How does a small protein grip an open stretch of β-sheet where oily side chains lie among hydroxyls and charges? It has to cover the greasy patches while leaving polar groups either a partner or access to water. That is the problem posed by this site on a DUF3168 domain-containing protein. Every structure and binding effect described here is computed, and none is measured.

Target sequence: MTLSDIRDYIETLTQGTVYVGPIPDKPEKIVGVYNSKHQHVYKVAIGGPQLESYGTKYVTLLVHWNKSQRETEKAGKALFEAVRATRNATVNDETIKFILPVYELQDIGVDDFGIYEMVIELAVIFEKKGNKDEE

Starting minibinder, 93 residues: DEVLEEIVEKLEEASRENNANFYFEPTGLTPFILISKGDDEIAFEFTVEGDEVEVTGVEDLGDFSEELEDLLKKKPISAEEFLKEVIKLIKKQ

Predicted complex (target, then binder):
């Protein structure tokens, strides 16, 4: 599961143009897809070694919308609800089982160009390919 | 949280004893558990307040929705009852 796979999926959920990594500052209706730094350092005190059929990718969505706070909030909320409603979605031969919000939708205000922004922090739970063909 | 840890430990143990895959994601607004066996999957988000559990969303990923819907109707329920009901689902698969 790559950021490009997630970008391709997010493109199906929004009318905005979706980028992996840094976004252009001036265009409106942009969504940036980033690796999140919420890398969980989890001790496996529960359930032993992680030989699992699933993995988690932590992703940040930056909703860089337009000069209207109201329209930006609506776009951010629509995308937030669409990602959290994801169930067993197929993209590029990858399978996204669930998408879990890490925080509530975040309003981070306006940038230097007067464009309002929202942030969505996600845990993307995906199915690991190698396990399907072994049994 | 000791109640959450106990829930996760017992469901992992029940899954392992019944040849089911167990996945726990602690990062997020609510704890998330996904349990799979063959083509069957059981998934839920839940919260723990004291000794009580509330299932807050995320149904199964297949045809196994009825039992999860029954758990959603029992809000809130005791951690003991939650464990009992989820373990039943694991054994049924």
């Amino acid at each position: 599961m790559t950021l490009s796979d997630i970008r391709d999926y997010i493109e199906t959920l929004t009318q905005g143009t979706v980028y992996v990594g840094p976004i252009p500052d001036k265009p409106e209706k942009i969504v940036g897809v980033y690796n999140s730094k919420h890398q969980h350092v989890y001790k496996v005190a529960i359930g032993g070694p992680q030989l699992e059929s699933y993995g988690t990718k932590y992703v940040t969505l930056l909703v860089h919308w337009n000069k209207s706070q109201r329209e930006t909030e609506k776009a951010g909320k629509a995308l937030f609800e669409a990602v959290r409603a994801t169930r067993n979605a197929t993209v590029n031969d990858e399978t996204i089982k669930f998408i879990l919000p890490v925080y509530e939708l975040q309003d981070i205000g306006v940038d230097d160009f007067g464009i309002y922004e929202m942030v969505i922090e996600l845990a993307v739970i995906f199915e690991k390919k190698g396990n399907k063909d072994e049994e | 949280d000791e109640v959450l840890e106990e829930i996760v430990e017992k469901l992992e143990e029940a899954s392992r004893e019944n040849n089911a895959n167990f996945y726990f994601e602690p990062t997020g607004l609510t704890p998330f558990i996904l349990i799979s066996k063959g083509d069957d999957e059981i998934a839920f988000e839940f919260t723990v307040e004291g000794d009580e559990v509330e299932v807050t969303g995320v149904e199964d990923l297949g045809d196994f929705s009825e039992e999860l819907e029954d758990l959603l109707k029992k809000k809130p329920i005791s951690a003991e009852e939650f464990l009992k009901e989820v373990i039943k689902l694991i054994k049924k698969q």

Each design alters the current lead, which at first is the starting binder. Substitutions are always in the binder.

## Position 43

Ala43, in the binder's third strand, rests against target Phe98. Does Ala43Gly tend to improve or spoil predicted binding?

It tends to spoil it, and no reliable bound arrangement emerges. Glycine removes the methyl group and makes the backbone more flexible, either of which could unsettle this strand.

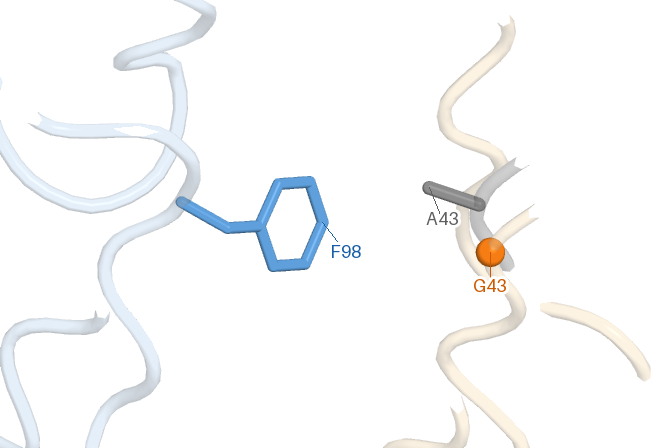
Ala43Gly beside target Phe98, with the old side chain gray, the new one orange and target residues blue. Dashes in these pictures mark polar contacts in a single prediction; the text goes by what most predictions agree on, which may be fewer bonds.

## Positions 22 and 29

Phe22, in the first strand, has no lasting target contact. Loop residue Leu29 lies against target Pro101, Val102 and Tyr103, with a backbone hydrogen bond to Pro101. Would Phe22Tyr with Leu29Val hurt how this binder sticks?

Yes, the pair is predicted to hurt, leaving the binder's position uncertain. Shorter, β-branched valine may cover the target loop less well, but the added hydroxyl at 22 could also matter.

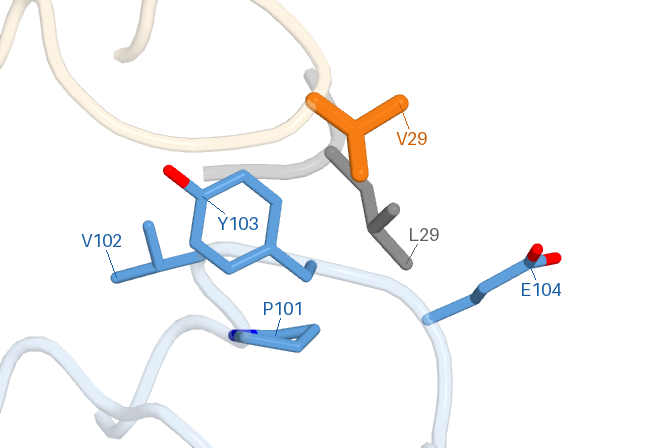
Leu29Val near target Pro101, Val102, Tyr103 and Glu104.

## Positions 26, 32 and 61

First-strand Pro26 touches target His40 and Tyr42. Second-strand Phe32 covers target Phe98, Leu100 and Ile125, and fourth-strand Leu61 also meets Phe98. Do Pro26Glu, Phe32Val and Leu61Glu together reduce binding?

Yes, they reduce predicted binding, and the complex cannot be modelled with confidence. Shrinking one nonpolar side chain and charging another plausibly leaves the patch around Phe98 poorly covered, though no substitution is tested alone.

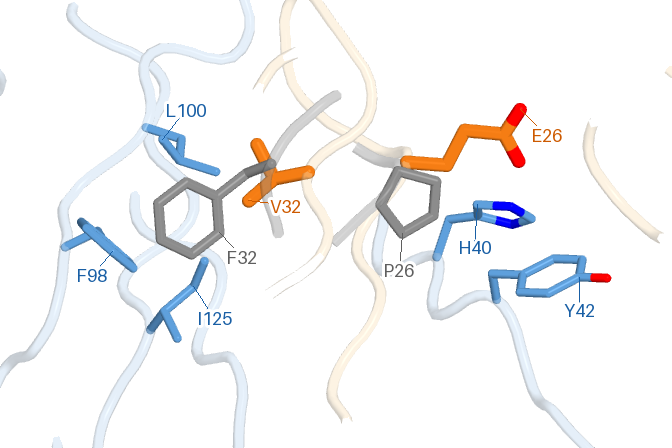
Phe32Val and Pro26Glu with target His40, Tyr42, Phe98, Leu100 and Ile125.

## Position 72

Leu72 belongs to the binder's second helix and makes no regular contact with the target. Is Leu72Lys expected to improve binding or spoil it?

It is expected to spoil it, with no dependable placement of the binder. Interface contacts do not explain this. Perhaps the leucine supports the binder's own fold, where a charge would be unwelcome.

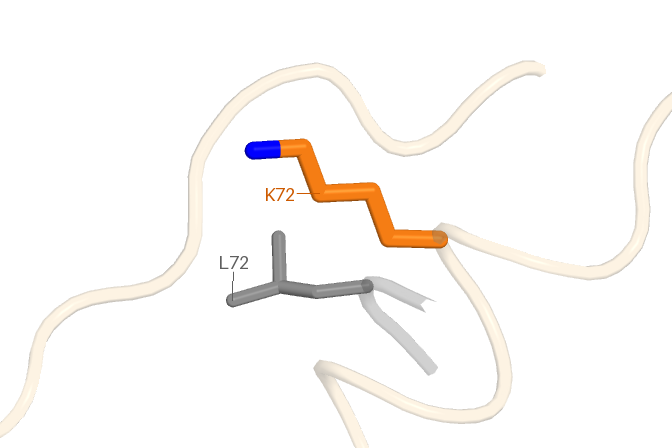
Leu72Lys, with no target residue close enough to draw.

## Positions 29, 32 and 34

Leu29 lines target residues 101 to 103, Phe32 covers target Phe98, Leu100 and Ile125, and second-strand Leu34 meets target Tyr54 and Phe98. Would Leu29Glu, Phe32His and Leu34Ile hurt the binder's grip?

Yes, they are predicted to hurt, and the docking becomes doubtful. Two nonpolar contacts turn polar and a third changes shape, so the combination probably matches this oily surface less well.

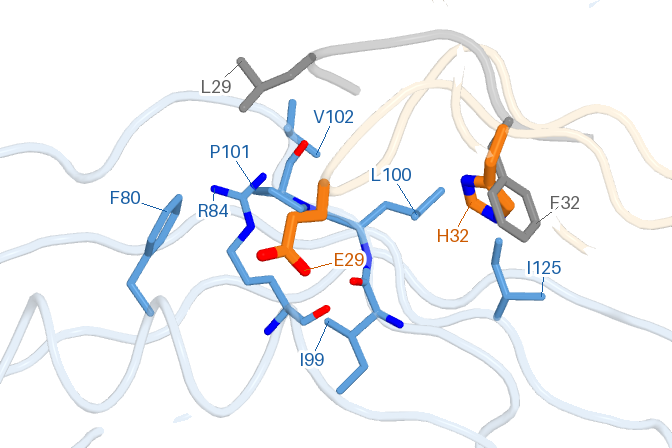
Leu29Glu and Phe32His, laid onto the earlier design's pose, near target Leu100, Pro101, Val102 and Ile125.

## Positions 34, 41 and 45

Leu34 sits against target Tyr54 and Phe98. In the third strand, Glu41 hydrogen-bonds to Tyr54 and forms a salt bridge with target Lys97, while Glu45 grazes target Leu100. Do Leu34Tyr, Glu41Asp and Glu45Gln reduce binding?

Yes, modelled binding falls, and no clear complex results. Aspartate keeps the charge but may fall short of glutamate's partners. Tyrosine's bulk or the charge lost at 45 could equally contribute.

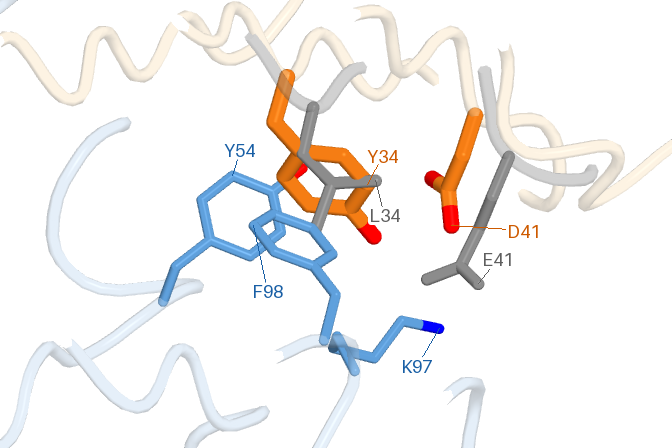
Leu34Tyr and Glu41Asp beside target Tyr54, Lys97 and Phe98.

## Positions 21, 27 and 29

In the first strand, Asn21 hydrogen-bonds to target Ser53 and Thr27 touches target Tyr58 and Val102. Leu29 follows target residues 101 to 103. Do Asn21Gln, Thr27Tyr and Leu29Val tend to improve or spoil binding?

They tend to spoil predicted binding, leaving the docking unresolved. A longer amide might misplace the hydrogen bond, and a large ring at 27 might crowd the target. Valine at 29 is again a suspect, but again has company.

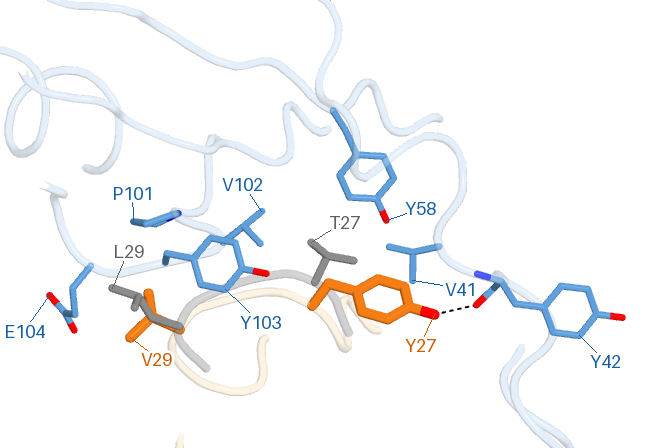
Leu29Val and Thr27Tyr near target Tyr58, Pro101, Val102 and Tyr103.

## Positions 12, 32 and 61

Glu12, in the first helix, brushes target Gly47. Phe32 and Leu61 both meet target Phe98, and Phe32 also reaches Leu100 and Ile125. Would Glu12Gln, Phe32Tyr and Leu61Asp hurt binding?

Yes, they are predicted to hurt, and no convincing fit is found. A hydroxyl and a carboxylate are both costly to bury against nonpolar groups. As with valine and histidine at 32, the accompanying substitutions prevent a verdict on tyrosine alone.

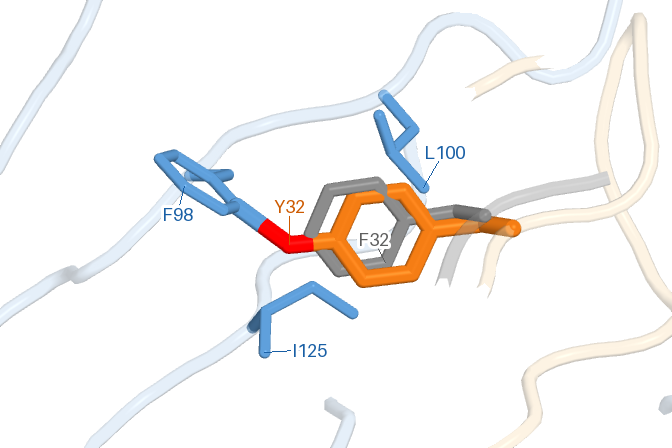
Phe32Tyr facing target Phe98, Leu100 and Ile125.

## Positions 23 and 29

First-strand Tyr23 lies against target Glu52, Tyr54 and Ile125 and hydrogen-bonds to target Thr56, including its backbone. Leu29 contacts target Pro101, Val102 and Tyr103. Do Tyr23Ser and Leu29Tyr reduce binding?

Yes, computed binding drops, without a trustworthy bound structure. Serine gives up a broad ring surface, while tyrosine may be an awkward shape at 29. Either could account for the result.

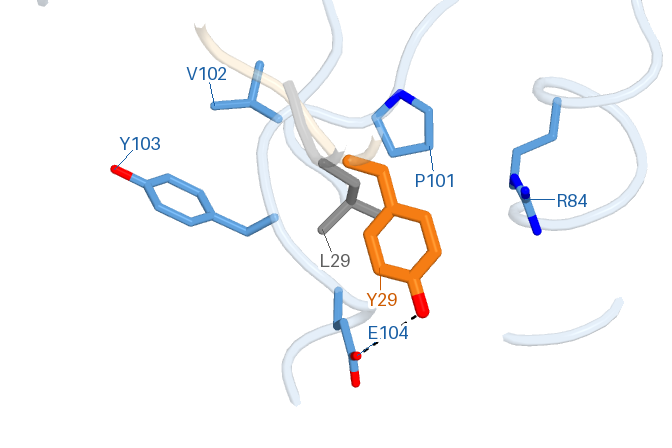
Leu29Tyr near target Arg84, Pro101, Val102 and Tyr103.

## Position 28

Gly28, in the binder's loop, only skims target Pro101 and Val102. Does Gly28Ser tend to improve or spoil predicted binding?

It seems to do neither. Serine settles against target Leu100 and the binder shifts. Tyr23 loses its hydrogen bond to the backbone of target Thr56, Glu25 loses its bond to Thr56, and Pro26 leaves target His40. The gain and losses may roughly cancel, and the substitution is not kept.

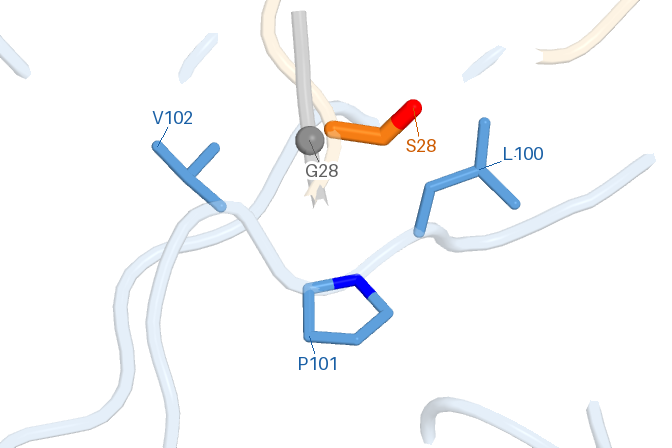
Gly28Ser beside target Leu100, Pro101 and Val102.

## Positions 5, 22 and 29

Neither Glu5, in the first helix, nor Phe22 holds a consistent target contact, while Leu29 rests on target residues 101 to 103. Would Glu5Pro, Phe22Tyr and Leu29Gln hurt how the binder sticks?

Yes, they are predicted to hurt, and where the binder sits becomes unclear. Proline can disrupt a helix, and glutamine makes a nonpolar contact polar. Every replacement of Leu29 has come with other changes, so the case for leucine is circumstantial.

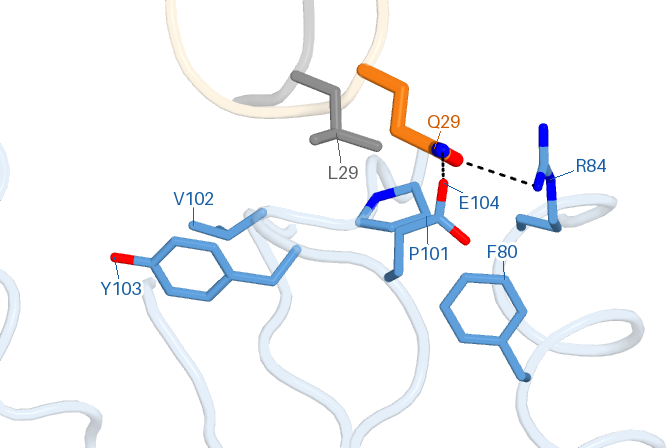
Leu29Gln near target Phe80, Arg84, Pro101, Val102 and Tyr103.

## Position 45

Glu45 makes only glancing contact with target Leu100. Does Glu45Asp reduce binding?

Yes, it reduces predicted binding, and the model offers no firm arrangement. So light a contact hardly explains this. The charge is unchanged, which points to aspartate's shorter reach or its poorer fit to a β-strand.

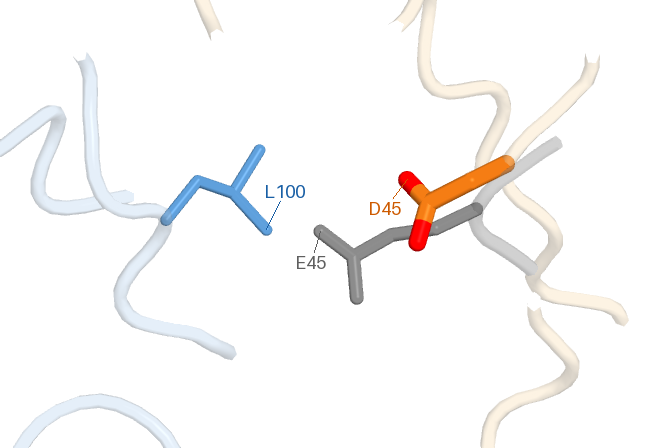
Glu45Asp next to target Leu100.

## Position 24

Phe24, in the first strand, leans on target Tyr42. Is Phe24Leu predicted to improve binding or spoil it?

It is predicted to spoil it, with no secure docking. Leucine is still hydrophobic, so the position probably needs the size or flat face of an aromatic ring.

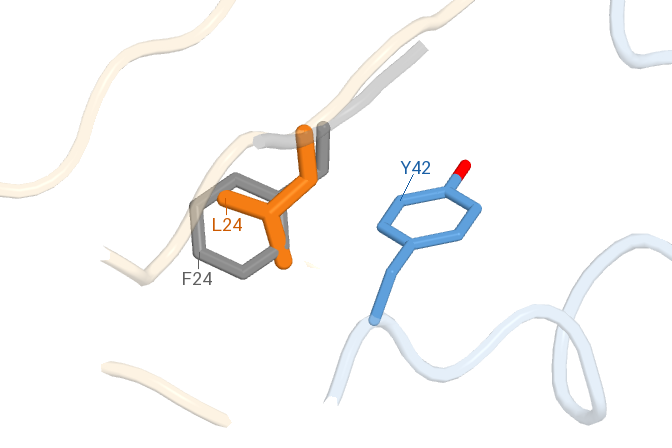
Phe24Leu beside target Tyr42.

## Positions 23, 26 and 59

Tyr23 contacts target Glu52, Tyr54 and Ile125 and hydrogen-bonds to Thr56. Pro26 touches target His40 and Tyr42, and fourth-strand Glu59 just reaches target Phe98. Would Tyr23Phe, Pro26Ala and Glu59Ser hurt binding?

No, they are predicted to help greatly, and this design becomes the current lead. Phe23 lies against target Tyr54, Gly55 and Ile125, Ala26 has no lasting contact, and Ser59 touches Phe98 while hydrogen-bonding to target Asn88.

The binder also shifts. Its Val58 gains a backbone hydrogen bond to target Arg87, Leu34 reaches target Lys97, and Leu61 meets Asn88, while Thr27 leaves target Val102 and Ala43 loses its packing on Phe98. Serine may let the fourth strand approach more closely, and alanine may relax the first strand, but the three substitutions share the credit.

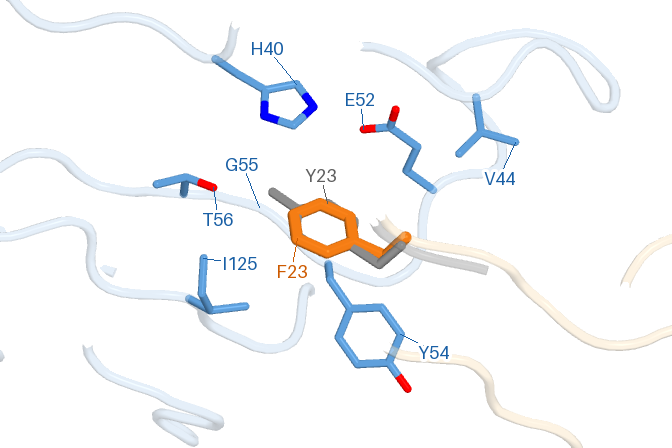
Tyr23Phe among target Glu52, Tyr54, Gly55, Thr56 and Ile125.

## Positions 16 and 28

In the current lead, first-helix Arg16 rests on target Ile46, and Gly28 skims target Pro101 and Val102. Do Arg16Lys and Gly28Pro reduce binding?

No, they increase predicted binding, and both are carried forward. Lys16 has no regular target contact, while Pro28 nestles against target Val102 and Tyr103. As the binder moves, its Glu5 and Val8 replace Glu12 against Ile46, Thr27 trades target Tyr58 for Leu100, and Leu29 loses its backbone bond to Pro101.

Proline may stiffen the loop and add nonpolar surface in a way that serine does not, although its effect cannot be separated from that of Lys16.

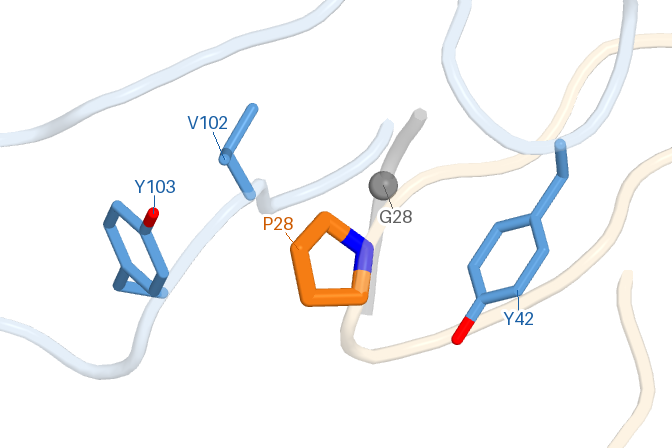
Gly28Pro near target Tyr42, Val102 and Tyr103, with the old binder laid onto the new pose.

## Positions 30, 43 and 60

Second-strand Thr30 sits against target Leu100. Ala43 now only brushes target Phe98, and fourth-strand Asp60 grazes target Asn88. Do Thr30Phe, Ala43Tyr and Asp60Glu tend to improve or spoil binding?

They spoil predicted binding severely, and no credible complex remains. All three side chains grow, and two large rings may hold the sheets apart. Together with the glycine result, this hints that alanine is about the size that suits 43.

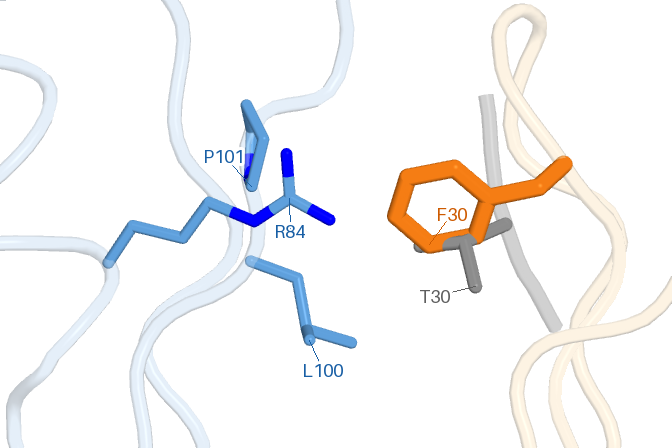
Thr30Phe near target Arg84, Leu100 and Pro101.

## Positions 21, 22 and 59

Asn21 now lightly touches target Ser53, Phe22 skims target Gln50 and Leu51, and Ser59 lies on target Phe98. Would Asn21Tyr, Phe22Thr and Ser59Glu hurt the binder's hold?

Yes, they are predicted to hurt badly, leaving its placement in doubt. Restoring glutamate at 59 may undo the fourth strand's close approach, but the reshaped first strand could be just as responsible.

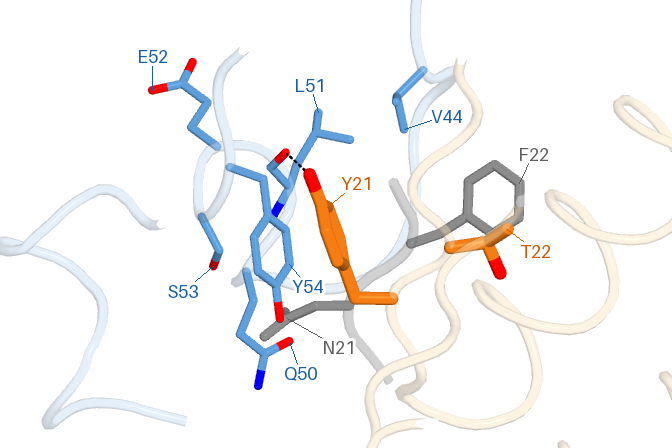
Asn21Tyr and Phe22Thr near target Gln50, Leu51, Ser53 and Tyr54.

## Positions 41 and 57

Glu41 forms a salt bridge with target Lys97, and fourth-strand Gly57 makes faint contact with target Arg87 and Phe98. Do Glu41Ala and Gly57Ser reduce binding?

Yes, computed binding falls sharply, with no well-defined fit. Alanine cannot pair with lysine, and both designs that shorten Glu41 fare worse. Neither isolates that change, however, and serine could crowd the space that glycine leaves open.

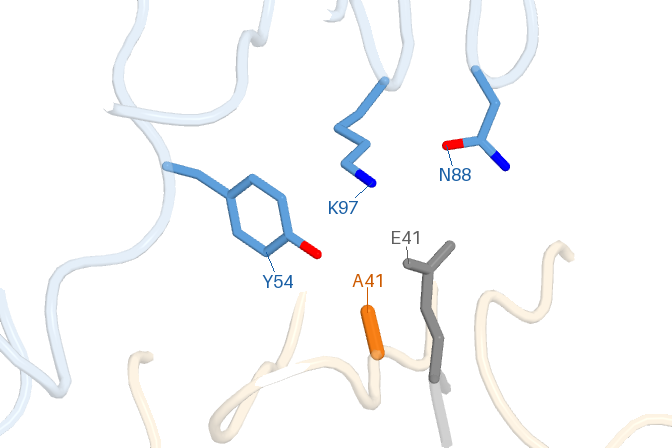
Glu41Ala near target Tyr54, Asn88 and Lys97.

## Position 24 again

In the current lead, Phe24 rests against target Ile46. Does Phe24Tyr tend to improve or spoil predicted binding?

It tends to improve it, and the substitution is kept. Tyr24 lies against target Lys43. Unlike leucine, it preserves the aromatic ring, and its hydroxyl may suit the more polar surroundings of a lysine, though it shows no hydrogen bond to the target.

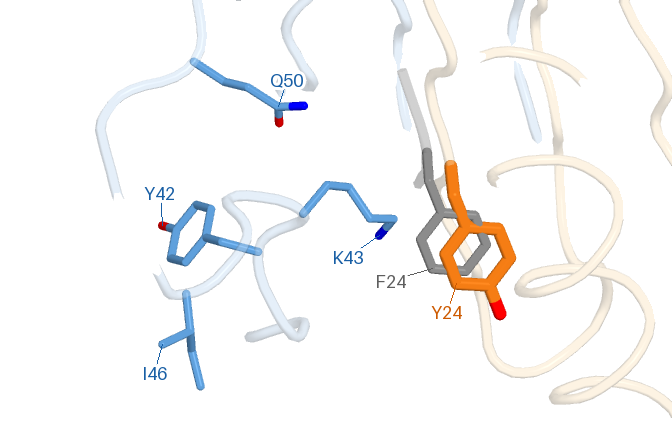
Phe24Tyr among target Tyr42, Lys43, Ile46 and Gln50.

## The resulting binder

The best design carries Arg16Lys, Tyr23Phe, Phe24Tyr, Pro26Ala, Gly28Pro and Glu59Ser. Its predicted binding is far better than that of the starting binder, and its interface is modelled with confidence.

Final sequence: DEVLEEIVEKLEEASKENNANFFYEATPLTPFILISKGDDEIAFEFTVEGDEVEVTGVSDLGDFSEELEDLLKKKPISAEEFLKEVIKLIKKQ

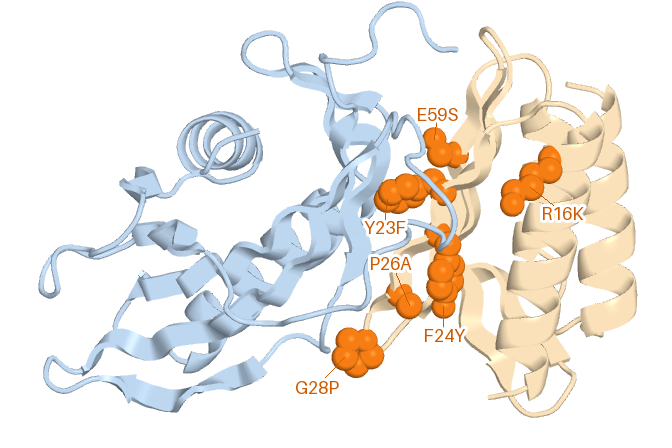
The whole final complex, with the target pale blue, the binder pale orange and side chains that differ from the start as orange spheres.

## What does this target want from a binder?

The predictions favor a nonpolar center. Binder Phe32 covers target Phe98, Leu100 and Ile125, while Phe23 and Leu34 meet target Tyr54. Beside them, binder Thr27, Pro28 and Leu29 follow the target from Leu100 to Glu104, with Thr27 hydrogen-bonding to the backbone of Pro101. Position 24 does best with an aromatic ring, preferably tyrosine.

Around that center, they favor glutamates long enough to reach their partners. Binder Glu25 pairs with target Lys43 and hydrogen-bonds to Thr56 and Tyr58, Glu41 engages target Lys97 and Tyr54, and Glu45 pairs with target Arg84. Binder Ser36 also bonds to Tyr54. Along the fourth strand, a small polar residue at 59 bonds to target Asn88, next to the backbone bond from binder Val58 to target Arg87. Binder Asp39 and Glu41 remain near the like charges of target Glu135 and Glu127, respectively, at an unknown cost.

The clearest predicted things to avoid, each tested alone, are glycine at 43, leucine at 24, aspartate at 45 and lysine at 72. Combined substitutions also argue, less directly, against replacing Leu29 or Phe32, shortening Glu41, putting an acid at 59 or 61, and adding bulky rings at 27, 30 or 43.